# Editing a minibinder against a bacterial DNA-binding protein

The target was a bacterial DNA-binding protein, or possibly one domain of it: MPQKNQPAIADALNALLADSFALYLKTKNYHWHVQGPHFRSLHLLFDEQAAQILATTDLIAERVRKNGATTLRSIGDIGRHQSIKDDDKAGVDADTMVRTLAKDNETLLERLHEAKDAAEADGDIATSGLVDGWADETQQRIWFLKATEGY

The starting binder was: SEEEDEEDEYDSEEQKRQFRELMRELEEAWRQGDYEKMREILETYAAEGLDYLEDFIEPMLRAADKELQ

In silico complex, binder last:
């Protein structure tokens, strides 16, 4: 059947999944390309944060499947569902990378709020509990990124 | 040079382990809202004199202190 009839929780989780993959790759992009006097600390921080984001993706996808829905199948599907914008520019300075990632993690937090609302409306306690943990980790990433701004 | 790259990779591997351990400790303290503990952790790592961590530790100390105000 066409996918427009999927439950709201599945739509919210698929949007979250798309942005999680997009943010993972964008954080790795910045990890690969960061330069400047704070290179090593940011290089390490970005790699750690990318790993945290990637670790959530299987769990998100499995919650979609456990709700009886289909999830994203390809890089193209991620691109069609993501709201976080890619950054293909060369020469992005480290300060811009940090500020951009902080803003993108705030966007991911919005996807997590939407998933929380949908899980609560559906009585999906398991998804609701997972989202709490993912939101906490996202706020943690934002705190550490903002702490490095302007330094 | 490839030799320079290998030495950097070895140092980078040890640096990755130390940074990951620092982050685990900081993240746990942050999760508990314990910014005083974050200061203690950061000061302990600063005492080890690891130059590559200094540019991370300094802003983290300032951020933790701001939360304690």
């Amino acid at each position: 059947m066409p996918q427009k009839n999927q439950p709201a929780i599945a739509d919210a989780l698929n949007a979250l999944l798309a942005d999680s993959f997009a943010l993972y790759l964008k954080t790795k992009n910045y990890h690969w390309h960061v330069q400047g006097p704070h290179f090593r600390s940011l290089h390490l921080l970005f790699d750690e944060q990318a790993a945290q984001i990637l670790a959530t993706t299987d769990l998100i996808a499995e919650r979609v499947r456990k709700n009886g829905a289909t999830t994203l199948r390809s890089i193209g599907d991620i691109g069609r569902h993501q709201s976080i914008k890619d950054d293909d520019k060369a020469g992005v300075d480290a300060d811009t990378m940090v500020r951009t990632l902080a803003k993108d993690n705030e966007t991911l937090l919005e996807r997590l709020h939407e998933a929380k609302d949908a899980a609560e409306a559906d009585g999906d306690i398991a998804t609701s509990g997972l989202v709490d943990g993912w939101a906490d980790e996202t706020q943690q990433r934002i705190w550490f990124l903002k702490a490095t701004e302007g330094y | 040079s490839e030799e320079e790259d290998e030495e950097d990779e070895y140092d980078s591997e040890e640096q990755k382990r130390q940074f990951r351990e620092l982050m685990r400790e900081l993240e746990e303290a942050w999760r508990q809202g314990d910014y005083e503990k974050m200061r203690e952790i950061l000061e302990t790592y600063a005492a080890e004199g690891l130059d590559y961590l200094e540019d991370f530790i300094e802003p983290m100390l300032r951020a933790a202190d701001k939360e304690l105000q």

All structures here were computed, so every effect on binding is a prediction rather than a measurement.

## The target's aromatic side chains and nearby charges

The first mutant, M to I at position 23 and W to V at position 30, was classed as strongly reducing predicted affinity. In the binder's second helix, W30 had lain against target Q139, Q140 and W143, whereas valine reached only W143. Binder I23 kept target F144 but traded L45 for E48. The shorter, branched side chains probably covered this surface less well, and the starting design remained the parent sequence.

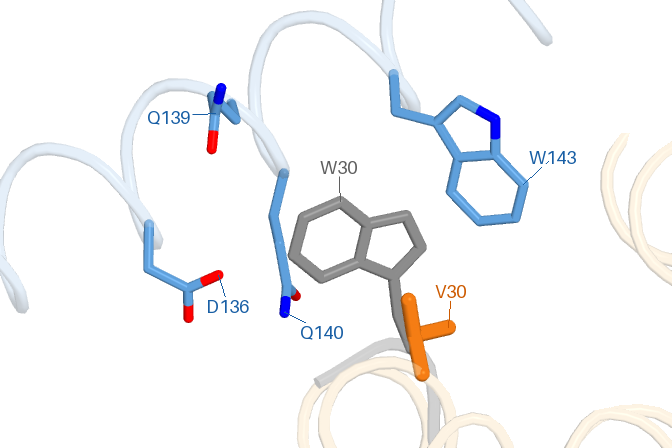
W to V at position 30 near target Q139, Q140 and W143, with the old side chain gray, the new one orange and target residues blue. Throughout, dashed lines are the polar contacts of just the one model drawn; the discussion ignores those that don't recur across predictions.

The binder was altered by K to L at position 16, D to H at 55, E to I at 58 and R to I at 62. Its modelled grip loosened greatly. In its fourth helix, D55 had hydrogen-bonded to target H38 and S41, and E58 to target Y151; their replacements offered only packing. The binder also shifted, and its R20 lost a salt bridge to target E48.

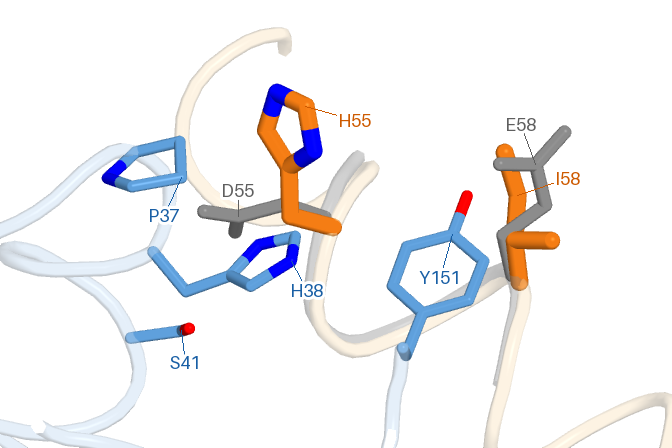
D to H at position 55 and E to I at 58, near target H38, S41 and Y151.

For R to E at position 20 and A to L at 63, predicted affinity fell far below that of the parent sequence. Binder R20 had paired with target E48, and binder A63 had sat against target W143 and A147. The mutant could not be placed reliably, so charge repulsion and crowding are only plausible explanations.

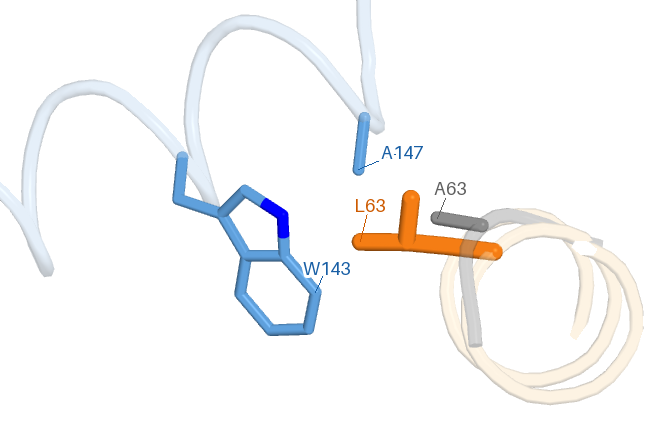
A to L at position 63, near target W143 and A147.

With F to V at position 19, E to T at 27, R to Y at 31 and E to L at 58, the binder was expected to bind far worse. The original residues had supplied packing on target L44 and L45, hydrogen bonds to Q52, Q140 and Y151, and a salt bridge to D136. No dependable complex emerged to show which mattered most.

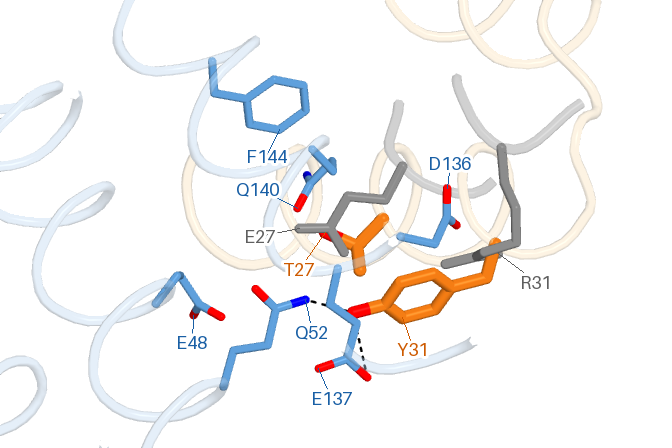
E to T at position 27 and R to Y at 31, near target Q52, D136, Q140 and F144.

A mutant combining D to W at position 8, E to R at 54, D to Y at 55 and A to F at 64 was predicted to be strongly affinity-reducing. Binder W8, in a loop, gained packing on target F39 and R40, as did binder F64 on target W143. However, binder position 55 lost its hydrogen bonds to target H38 and S41. The added aromatic contact apparently did not make up for the other changes.

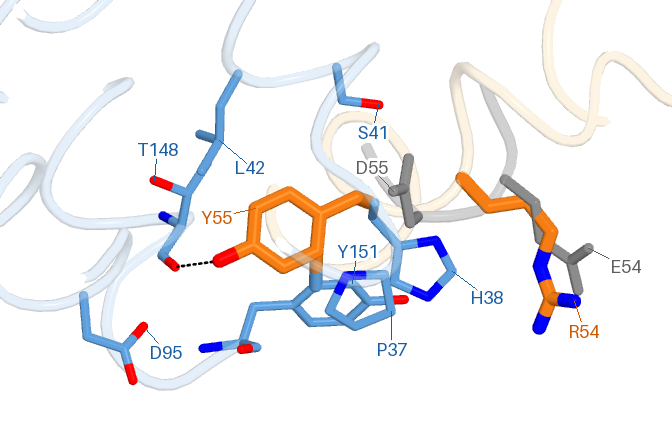
D to Y at position 55 and E to R at 54, near target H38, S41 and Y151.

The edits R to D at position 31 and F to G at 56 greatly loosened the computed grip, and left the binder's placement uncertain. Aspartate may have repelled target D136, the arginine's former partner. Glycine removed a ring that had rested on target S41 and L45, and it also tends to destabilize helices.

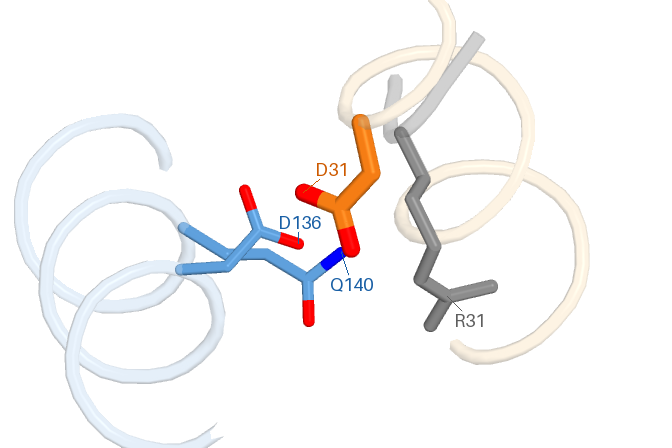
R to D at position 31 near target D136 and Q140, with the mutant overlaid on the parent's pose.

## Around target W143 and F144

For Y to L at position 35 and E to R at 58, predicted affinity declined from that of the parent sequence. Y35, in the binder's third helix, had packed against target W143, which leucine only grazed. Binder R58 still lay against target Y151 but lacked the glutamate's hydrogen bond. Either loss could have contributed.

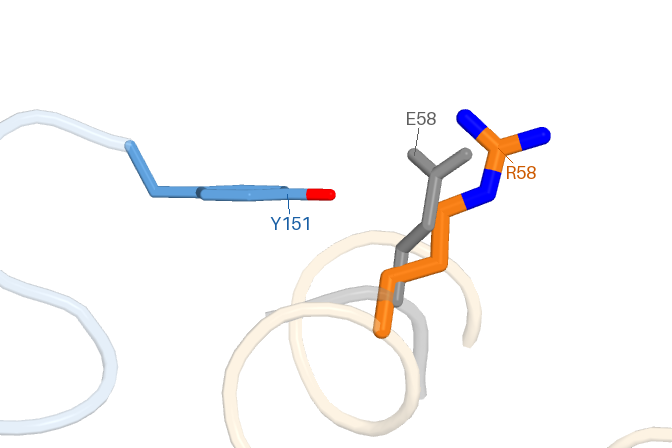
E to R at position 58, near target Y151.

Given Q to M at position 15, Y to D at 35, M to Q at 38 and R to L at 62, the binder was expected to bind much worse. Binder Q15 had hydrogen-bonded to target R40, while binder Y35 and M38 had together covered target W143 and F144. Polar replacements probably suited those rings poorly, although no trustworthy arrangement was found to confirm this.

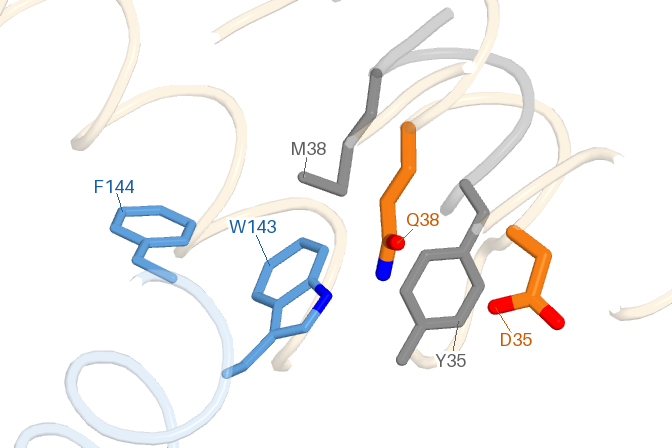
M to Q at position 38 and Y to D at 35, near target W143 and F144.

The mutant with M to H at position 23, R to N at 31, Y to F at 35 and A to R at 63 was classed as sharply lowering predicted affinity. Like isoleucine earlier, binder H23 exchanged target L45 for E48, and binder N31 could not keep the salt bridge to target D136. Binder F35 and R63 retained their predecessors' partners, so the contacts gave no evidence against those two edits.

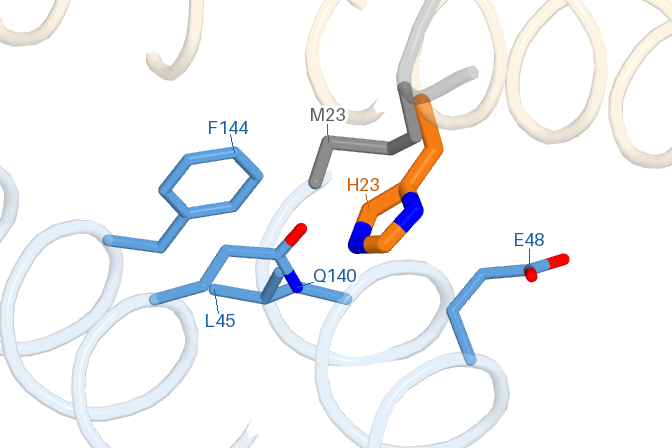
M to H at position 23, near target L45, E48, Q140 and F144.

The binder was altered by E to D at position 27, F to W at 56, M to H at 60 and E to A at 67. Its modelled hold weakened greatly. Binder H60 gained a hydrogen bond to the backbone of target F144, but the shorter binder D27 lost those to target Q52 and Q140, and alanine lost the one to target W143. Binder W56, despite its size, no longer met target L45.

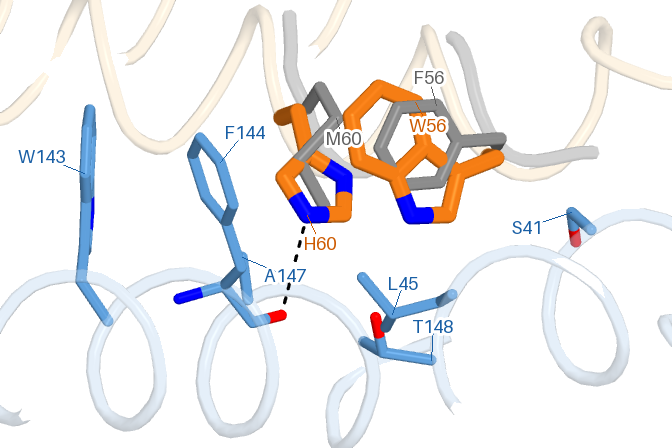
M to H at position 60 and F to W at 56, near target S41, L45, F144 and A147.

## Along the target helix from R40 to L45

For K to E at position 16 and Y to F at 52, predicted affinity improved, and this mutant became the parent sequence. Binder E16 still touched target L44, and binder F52 stayed against target R40. Removing a positive charge near R40, or a hydroxyl that is costly to bury, may have helped. The contacts showed no clear cause, and binder R31 even lost its salt bridge to target D136.

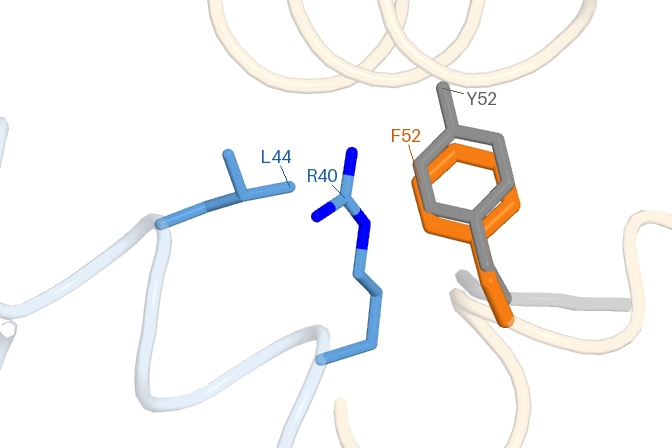
Y to F at position 52, near target R40 and L44.

With F to V at position 19, M to F at 23, R to N at 31 and Y to E at 35, the binder was expected to bind far worse than its new parent. Binder F19, M23 and Y35 had covered target L44, L45, F144 and W143. Reshaping this nonpolar face and adding a charge probably spoiled the fit, though the model was too uncertain to show new contacts.

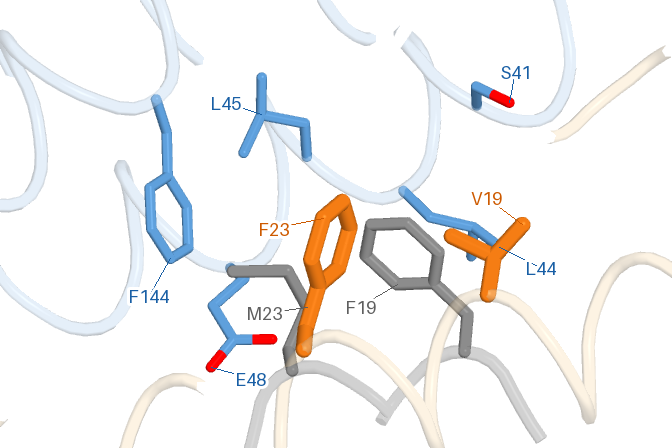
M to F at position 23 and F to V at 19, near target L44, L45 and F144.

The mutant carrying S to E at position 12 and F to M at 56 was predicted to be strongly affinity-reducing. Binder position 12 kept its backbone hydrogen bond to target R40 but lost the one from its side chain. Binder F56 had spanned target S41, L45 and T148, whereas methionine touched only S41, suggesting that a flexible chain filled this site less well than the ring.

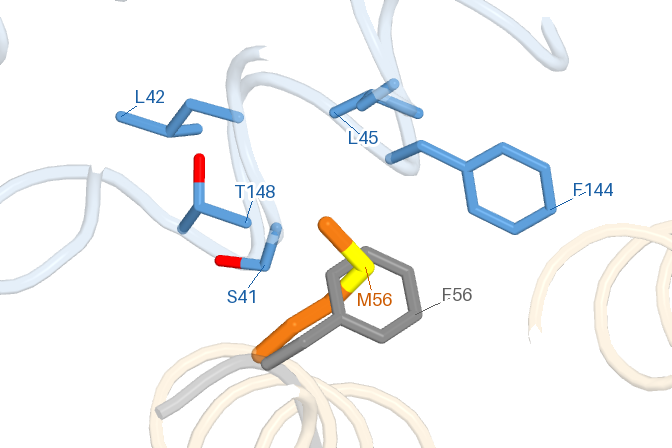
F to M at position 56, near target S41, L45 and T148.

## From target W143 to Y151

The edits R to I at position 62 and A to Y at 64 greatly loosened the predicted grip. In the parent sequence, R62 had leaned on target Y151 and A64 had only brushed target W143. Tyrosine may have been too bulky, but without a reliable complex the cause stayed open.

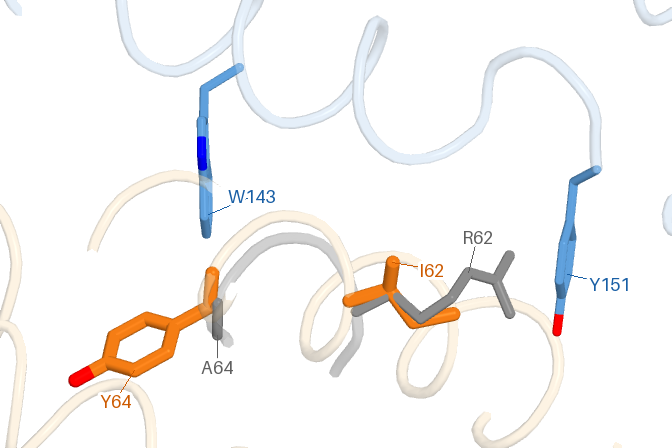
A to Y at position 64 and R to I at 62, near target W143 and Y151.

For E to D at position 16, F to R at 52, P to K at 59 and A to V at 63, computed affinity dropped steeply, and no convincing binding mode remained. Arginine may have been repelled by target R40, where phenylalanine had packed. Valine may have crowded target W143 and A147, as suspected for leucine at the same position.

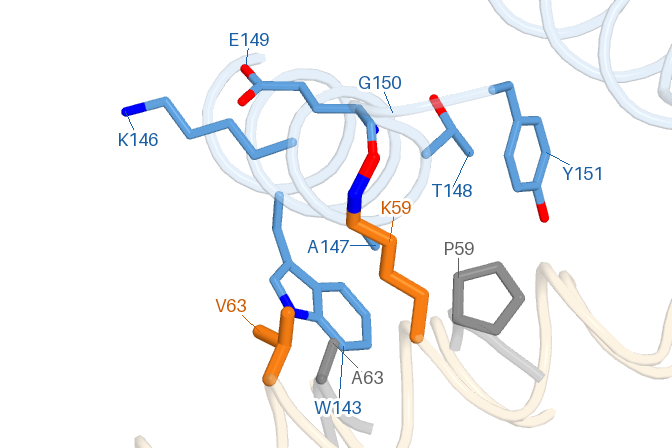
P to K at position 59 and A to V at 63, near target W143, A147 and Y151.

Given D to G at position 8, L to M at 22, P to N at 59 and A to V at 64, the binder was expected to bind better, and all four edits entered the parent sequence. Binder V64 now packed against target W143, and binder N59 kept contact with target Y151. Modest extra bulk and the removal of a helix-straining proline may both have helped. Binder G8 and M22 made no lasting target contact, but could have acted indirectly.

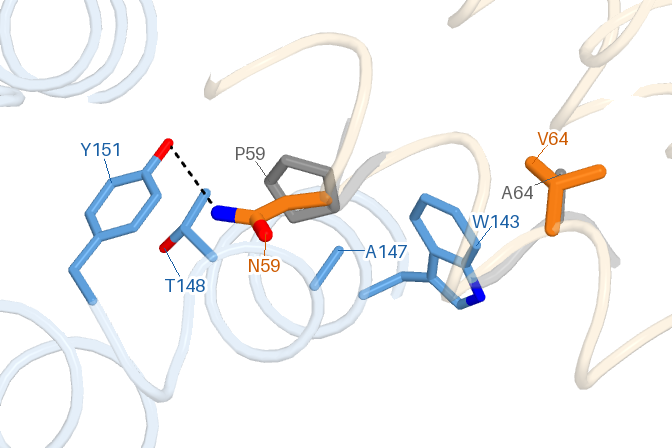
P to N at position 59 and A to V at 64, near target W143, A147, T148 and Y151.

The mutant with W to F at position 30 and M to I at 60 was predicted to be roughly affinity-neutral and was not carried forward. Binder F30 lost target Q139 but kept Q140 and W143, more than valine had managed. Binder I60 kept target F144 and exchanged A147 and T148 for W143. Both replacements seemed to preserve enough nonpolar cover.

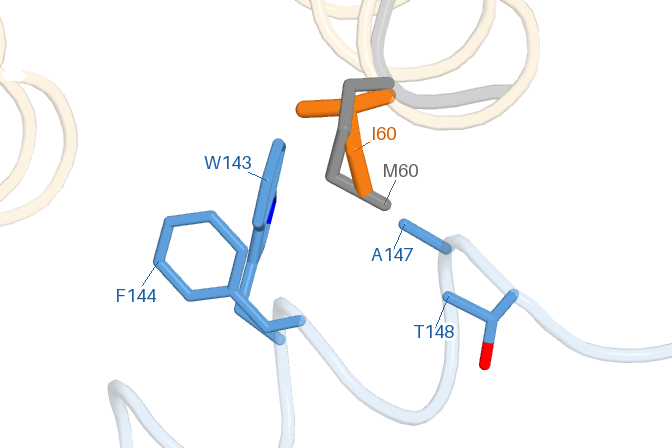
M to I at position 60, near target W143, F144, A147 and T148.

## The interface as a whole

The best design, predicted to bind far better than the start, carried G8, E16, M22, F52, N59 and V64: SEEEDEEGEYDSEEQERQFREMMRELEEAWRQGDYEKMREILETYAAEGLDFLEDFIENMLRAVDKELQ

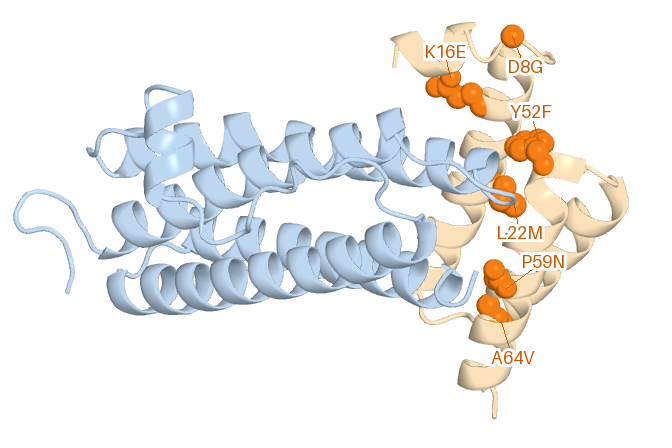
The whole final complex, with the target pale blue, the binder pale orange and side chains that differ from the start as orange spheres.

Because every mutant combined edits, preferences at single positions remain inferences. The predictions favored nonpolar cover over target W143 and F144, supplied by binder M23, L26, Y35, M38 and V64, an aromatic ring at 30, and methionine or isoleucine at 60. Against the target helix from R40 to L45, they favored phenylalanines at binder positions 19, 52 and 56. Around this core, they favored keeping the polar pairs: binder Q15 with target R40, R20 with target E48, E27 with target Q52 and Q140, D55 with target H38, and E67 with target W143. The salt bridge to target D136 appeared dispensable.

On the binder, the predictions argued against polar or charged replacements in the nonpolar face, replacing F56, enlarging A63, placing an aromatic ring at 64, and trading hydrogen bonds for bulk.